# Side-chain requirements of a nanobody interface with an archaeal UPF0033 protein

The target is a UPF0033 domain-containing protein from Archaea, and the sequence used may represent one domain of it. The modelled site is a helical surface bordered by loops, with both hydrophobic and charged side chains.

Target sequence: MAEETKPTKIIDARGSYCPGPLMELIKNYKQAKTGDVISLYSSDSGTKTDAPAWIKKSGNELIGVYDRDGYFEIVLKKTRQ

The binder is a 123-residue nanobody (VHH) with this starting sequence: EVQLVESGGGVVQPGGSLRLSCAASGFSLKDYNVYWYRQAAGIERELIASISDGGGINYVDSVKGRFTISRDNSENTMYLQMNSLRAEDTGLYYCAALKYIIGDDDITLIFYWGQGTLVTVSS

Co-folded model of the target and the binder:
């Protein structure tokens, strides 16, 4: 079982719905350095599906999707470029 | 010009049925993730059903078994068949479409909303 990786950046997008949380993820991803770990908090089920799919299609590492108390945490590591 | 246009909303009694349509123009729905959201008064817009570009279908628990999402790529139209309607299904229903384009140095997100169609379930 992999330990939770300490994120370089946490994005709290709880309270918004698709595409808001995904847009915030992409914005922060563009500013991140290779190797950075980004954690996205969302309560939108559309984002729970779309963010992992985007992470994989963009050529980055999906560390995990975690159910928390009333929200989802989606964690990526920027591995592209 | 790019548009998503919902239709088929109206007033219906509890237990009734409605079929919503979402017609796309200016782009092909087949390349997009497609969604139905709804918004009741005083509540945030919530996802109720989706079809991914790979064909996967999801529903939230509150509509499973009552609603059916479908897509007809030859008509460039998405549908939501709503059966066994309840008062809590009242709200504005929006369709949406999402595509991302990933280039060497750029990531582009393309997202469209419709204008909404009103569904009222009341006696």
């Amino acid at each position: 079982m992999a330990e939770e990786t300490k994120p370089t950046k946490i994005i709290d997008a709880r309270g918004s719905y698709c595409p808001g949380p995904l847009m915030e993820l992409i914005k922060n991803y563009k500013q991140a350095k290779t190797g950075d770990v980004i954690s996205l908090y969302s309560s939108d089920s559309g984002t729970k599906t779309d963010a992992p799919a985007w992470i994989k299609k963009s050529g980055n590492e999906l560390i995990g999707v975690y159910d928390r108390d009333g929200y989802f945490e989606i964690v990526l590591k920027k591995t592209r470029q | 010009e790019v548009q998503l246009v919902e239709s088929g909303g109206g007033v219906v009694q509890p237990g009734g049925s409605l079929r919503l349509s979402c017609a796309a123009s200016g782009f092909s729905l087949k390349d997009y993730n497609v969604y139905w959201y709804r918004q009741a008064a005083g509540i945030e817009r919530e996802l109720i059903a989706s079809i991914s570009d790979g064909g996967g279908i999801n529903y939230v628990d509150s509509v499973k078994g009552r609603f059916t999402i479908s897509r007809d790529n030859s008509e460039n139209t998405m549908y939501l068949q709503m059966n066994s309607l309840r008062a809590e299904d009242t709200g504005l229903y929006y369709c949406a479409a999402l595509k991302y384009i990933i280039g060497d140095d750029d990531i582009t997100l393309i997202f469209y909303w419709g204008q909404g169609t009103l569904v009222t379930v009341s006696s």

Residues are numbered sequentially along each chain, without an antibody numbering scheme. All structures and effects are computed predictions, and none has been measured in a laboratory. Each mutant is built on, and compared with, the best design so far, termed the incumbent.

## CDR1 and the hydrophobic contacts of CDR3

Taken alone, the Y35F mutant is predicted to bind the target less tightly than the incumbent. Tyr35, in the binder's CDR1, lies against target Asp50 and forms a hydrogen bond with it. Phenylalanine keeps the ring but lacks the hydroxyl, which suggests that the polar contact matters, although the mutant cannot be placed reliably on the target.

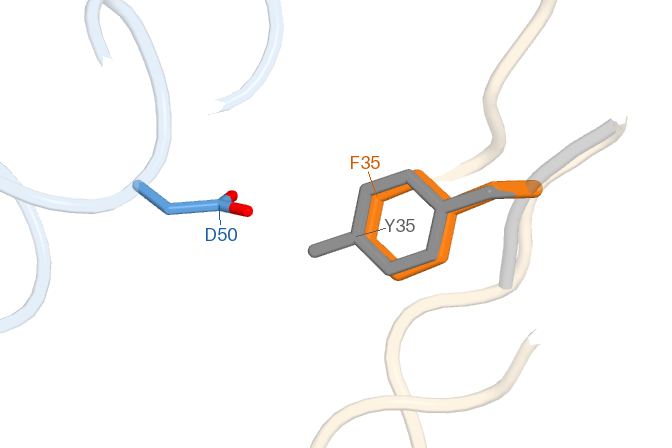
Y35F laid onto the incumbent's pose near target Asp50, with the old side chain in gray, the new one in orange and the target residue in blue. In every panel, a dashed line is a polar contact in that particular model; only those that persist from model to model count as bonds in the text.

The computed binding outcome for I102N+L109Y, relative to the incumbent, is a loss. In the binder's CDR3, Ile102 rests on target Lys57 and Ser58, while Leu109 covers target Leu22, Met23 and Ile26. Both replacements add polarity, and tyrosine also adds bulk. Either could disturb the packing, but the mutant's pose is uncertain and the two effects cannot be separated.

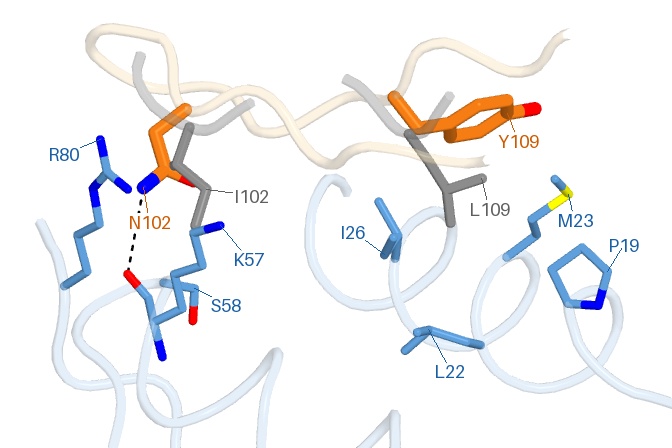
I102N+L109Y, with target residues including Leu22, Met23, Ile26, Lys57 and Ser58.

Per the model, Y35A+Y100I probably lowers affinity for the target. Alanine removes the binder group that reaches target Asp50, and isoleucine replaces a CDR3 ring that lies across target Leu22, Trp54 and Lys57. No dependable structure emerges, and either change may account for the decline.

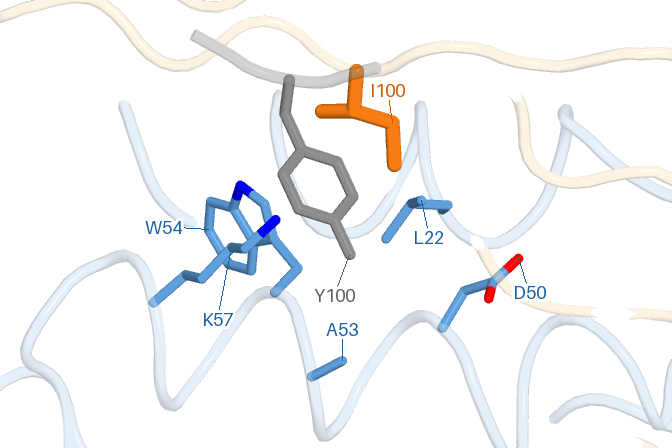
The Y100I change, with target Leu22, Asp50, Ala53, Trp54 and Lys57.

If F111A is made, binding is expected to be poorer. The binder's Phe111, late in CDR3, sits against Cys18 and Pro19 in a target loop. Aromatic rings pack well on proline, and a methyl group presumably cannot cover the same surface, though the new contacts are unresolved. The starting design remains the incumbent.

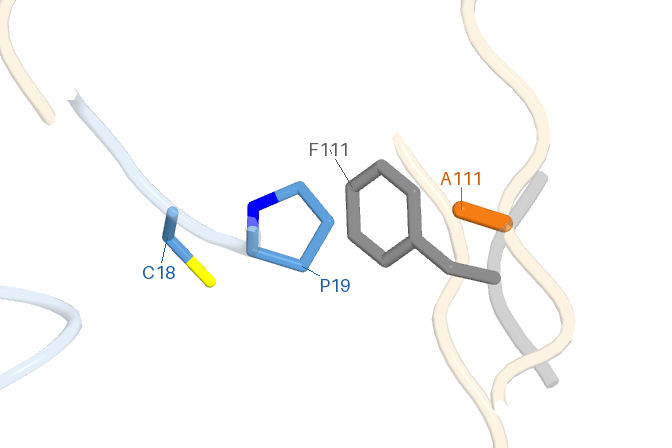
F111A beside target Cys18 and Pro19.

## The CDR3 segment facing target Lys30

For D106E+I107W, the model indicates improved binding to the target. Binder Asp106 forms a salt bridge with target Lys30, whereas the longer Glu106 only grazes it. Binder Ile107 contacts target Ile26, Tyr29 and Trp54; Trp107 instead lies against Lys30, Trp54 and Ser58, keeping the backbone hydrogen bond to Lys30. The binder's framework Tyr37 also gains a hydrogen bond to target Asp44. These contacts may outweigh the lost salt bridge, but neither change can be credited alone. Both are carried forward.

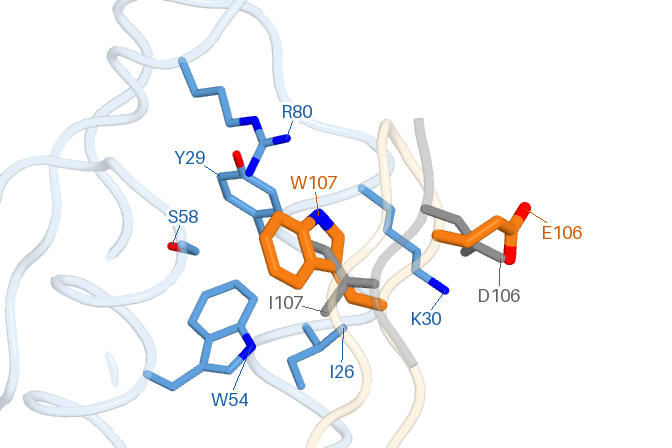
D106E+I107W, with target Ile26, Tyr29, Lys30, Trp54, Ser58 and Arg80.

## The helical face around target Asp50 and Leu22

The Y35I mutant is predicted to be a far weaker binder than the incumbent. Isoleucine is short, branched and nonpolar, so it cannot reproduce the hydrogen bond from binder Tyr35 to target Asp50. Leaving that carboxylate without its partner is a plausible cost, although there is no trustworthy pose to confirm it.

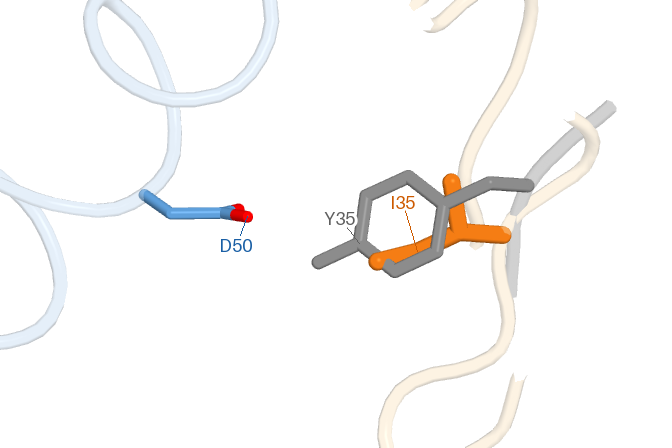
Y35I beside target Asp50.

On its own, L109V may well leave modelled binding as tight as the incumbent's. Binder Leu109 touches target Leu22, Met23 and Ile26, whereas the shorter valine reaches only Leu22. Partial coverage of this hydrophobic patch appears sufficient, but it offers no advantage, and leucine is retained.

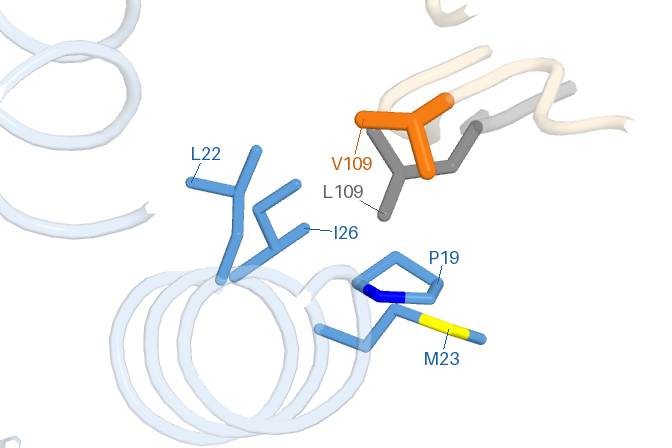
L109V, with target Pro19, Leu22, Met23 and Ile26.

Against the incumbent, the predicted binding outcome for Y35N+Y100G is a large loss. Asparagine is polar but may be too short to reach target Asp50, while glycine removes the binder ring that covers target Leu22, Trp54 and Lys57 and may loosen CDR3. The model settles on no clear arrangement, and each change's share is unknown.

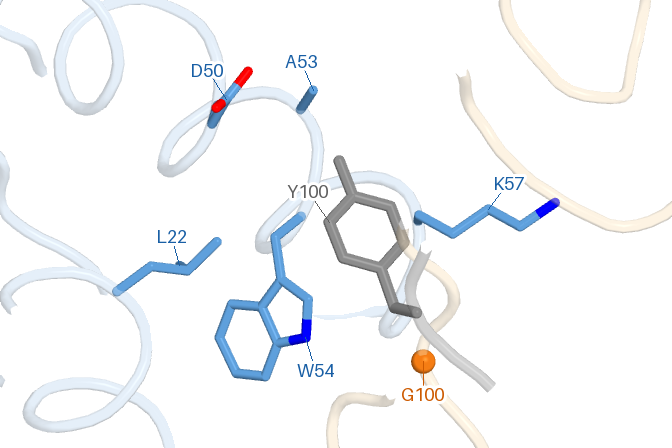
The Y100G change, with target Leu22, Asp50, Ala53, Trp54 and Lys57.

## CDR3 along the margins of the site

According to the model, G103A probably does not alter affinity. In the incumbent, binder Gly103 only brushes target Arg80. Alanine makes no persistent contact, while nearby binder Asp105 gains a salt bridge to that arginine. The loop seems to accommodate the extra methyl group, but the change is not kept.

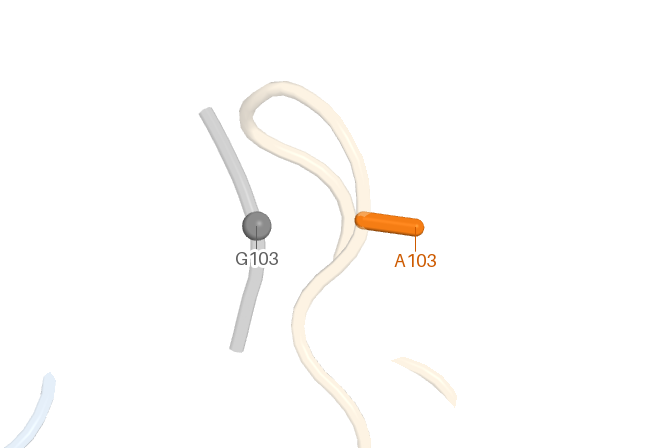
G103A, with no target residue close enough to be drawn.

With I102Y, binding is expected to be comparable. Binder Ile102 leans on target Lys57, whereas tyrosine finds no stable partner. Elsewhere, binder Tyr100 gains contact with target Ile26, and binder Tyr37 loses its hydrogen bond to target Asp44. These shifts may offset one another, or the packing at position 102 may contribute little. Isoleucine stays.

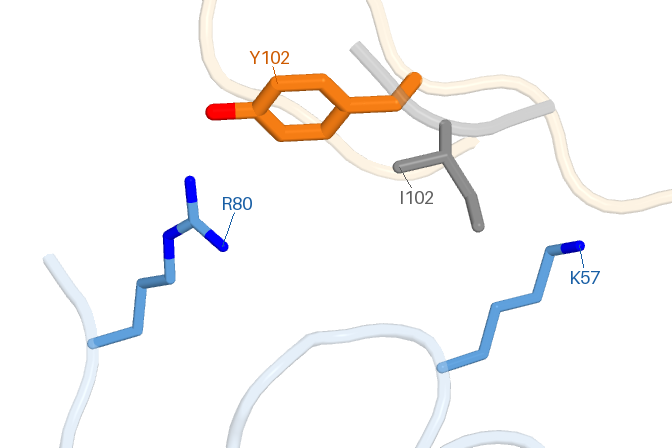
I102Y, with target Lys57 and Arg80.

The prediction for E106Y+F111Y is impaired binding to the target. The first change removes a binder charge in marginal contact with target Lys30, and the second adds a hydroxyl to the ring lying on target Cys18 and Pro19. That hydroxyl may suit the nonpolar surroundings poorly, but the mutant's placement is too uncertain to identify a cause.

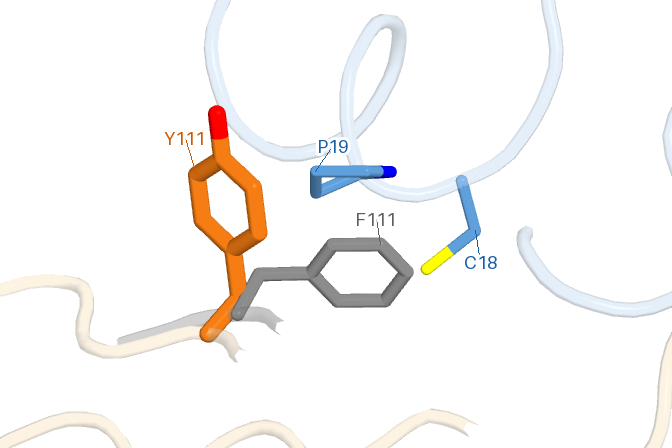
The F111Y change beside target Cys18 and Pro19.

The W107D mutant is modelled as a stronger binder than the incumbent. Aspartate gives up the tryptophan's packing on target Lys30, Trp54 and Ser58, keeps the backbone hydrogen bond to Lys30, and forms a salt bridge with target Arg80. Binder Leu98 also comes against target Asp50. Complementary charge thus appears more useful than bulk at this basic edge of the site, and the mutant becomes the incumbent.

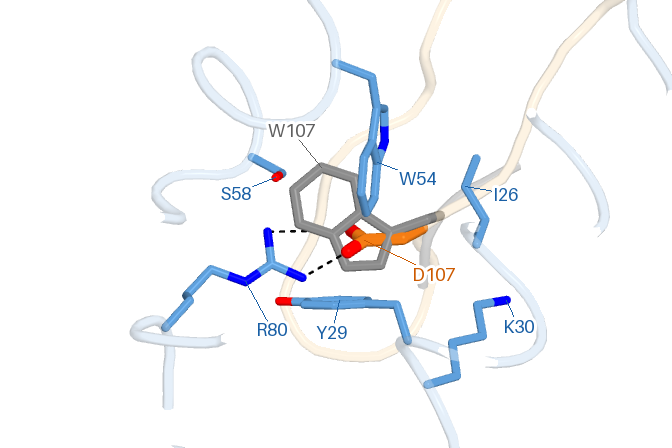
W107D, with target Ile26, Tyr29, Lys30, Trp54, Ser58 and Arg80.

## The centre of the site, around target Asp50 and Trp54

Taken alone, Y100F may well give tighter predicted binding than the incumbent. Binder Tyr100 lies on target Leu22, Trp54 and Lys57 and donates a hydrogen bond to the backbone of Asp50. Phenylalanine loses that bond but extends the packing to target Asp50 and Ala53. Binder Tyr37 gains packing on target Asp44, while binder Gly103 loses a backbone hydrogen bond to target Arg80. The ring may seat better without its hydroxyl, and the change is carried forward.

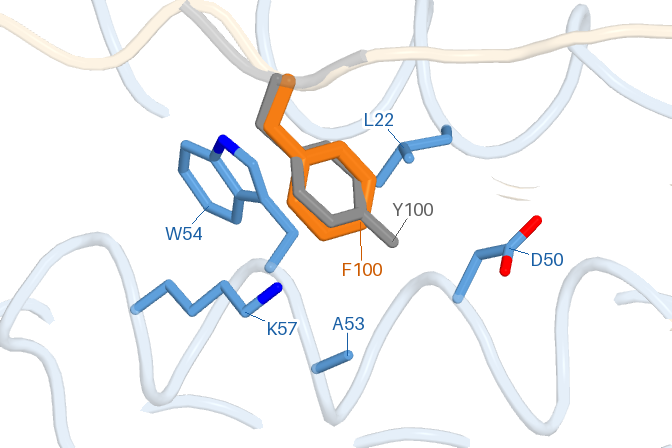
Y100F, with target Leu22, Asp50, Ala53, Trp54 and Lys57.

Compared with this incumbent, the computed binding outcome for L98W+F111Y is a large loss. In CDR3, Trp98 keeps the leucine's contact with target Asp50, adds a hydrogen bond to it and reaches target Cys18, while Tyr111 touches target Met23 as well as Pro19. Other binder residues shift: Phe100 loses target Asp50, Ile102 loses target Trp54, and Asp107 trades its backbone hydrogen bond to target Lys30 for a hydrogen bond to Trp54. The added bulk may displace CDR3, but the contacts alone do not explain so steep a decline.

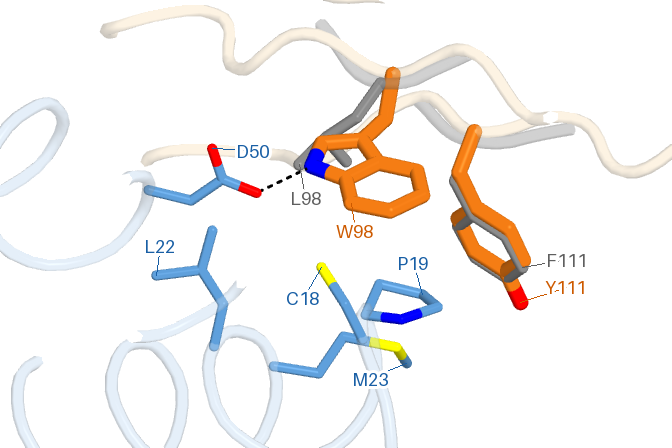
L98W+F111Y, with target Cys18, Pro19, Leu22, Met23 and Asp50.

Per the model, F100S+L109M probably lowers affinity sharply. Serine replaces the broad packing of binder Phe100 with glancing contacts to target Leu22 and Trp54. Binder Met109 keeps the leucine's partners and adds target Pro19, while binder Tyr37 loses its hold on target Asp44. Removal of the ring is the likelier cause, although no mutant isolates it.

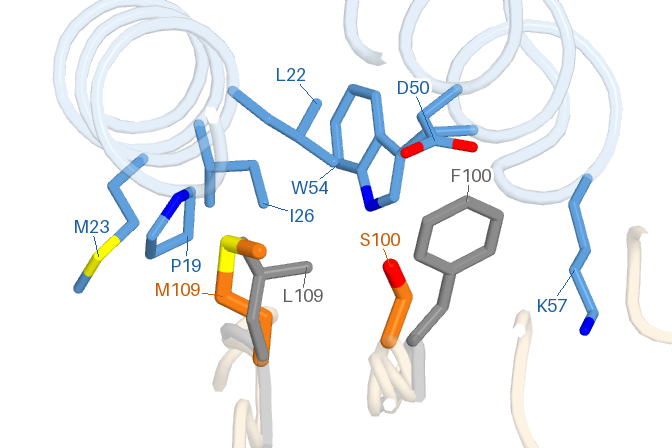
F100S+L109M, with target Pro19, Leu22, Met23, Ile26, Asp50, Trp54 and Lys57.

If Y35K is made, predicted binding is likely to be comparable. Lysine replaces the tyrosine's hydrogen bond and packing with a salt bridge to the same target residue, Asp50. The binder's framework adjusts: Tyr37 moves from target Cys18 and Asp44 to Gly46, while Leu47 and Trp113 gain hydrogen bonds with target Ser45 and Cys18, respectively. A ring therefore seems dispensable at position 35 if a polar group still reaches the carboxylate. The incumbent keeps its tyrosine.

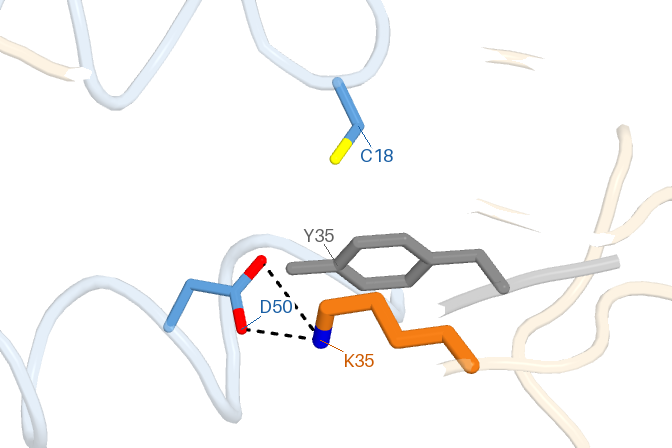
Y35K, with target Cys18 and Asp50.

## The interface as a whole

The best design overall carries Y100F+D106E+I107D relative to the start. It is predicted to bind far better than the starting nanobody, with moderate confidence in the modelled interface.

Its sequence is: EVQLVESGGGVVQPGGSLRLSCAASGFSLKDYNVYWYRQAAGIERELIASISDGGGINYVDSVKGRFTISRDNSENTMYLQMNSLRAEDTGLYYCAALKFIIGDDEDTLIFYWGQGTLVTVSS

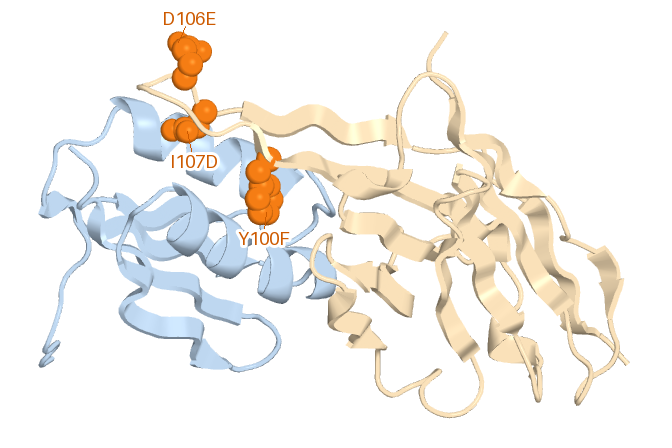
The whole final complex, with the target in pale blue, the binder in pale orange and the side chains of Y100F+D106E+I107D as orange spheres.

The predictions favor a hydrophobic CDR3 core, with phenylalanine at binder position 100 over target Leu22, Ala53, Trp54 and Lys57, and another at 111 against target Pro19. Binder position 109 suits an aliphatic side chain near target Leu22, with leucine and valine performing similarly. The binder's framework extends the interface, placing Tyr37 at target Asp44, Leu47 at target Ser45, and Arg45 and Trp113 at target Tyr17.

Around this core, the model prefers partners for the target's charges: a long hydrogen-bond donor, tyrosine or lysine, at binder position 35 for target Asp50, and aspartate at 107 for target Arg80. Binder positions 102 and 103 tolerate the single changes tried, and the separate value of Glu106 is unknown. The predictions argue against nonpolar residues at 35 and truncation at 111. From paired changes only, they also disfavor removing the ring at 100 and placing larger aromatic side chains at 98, 109 or 111.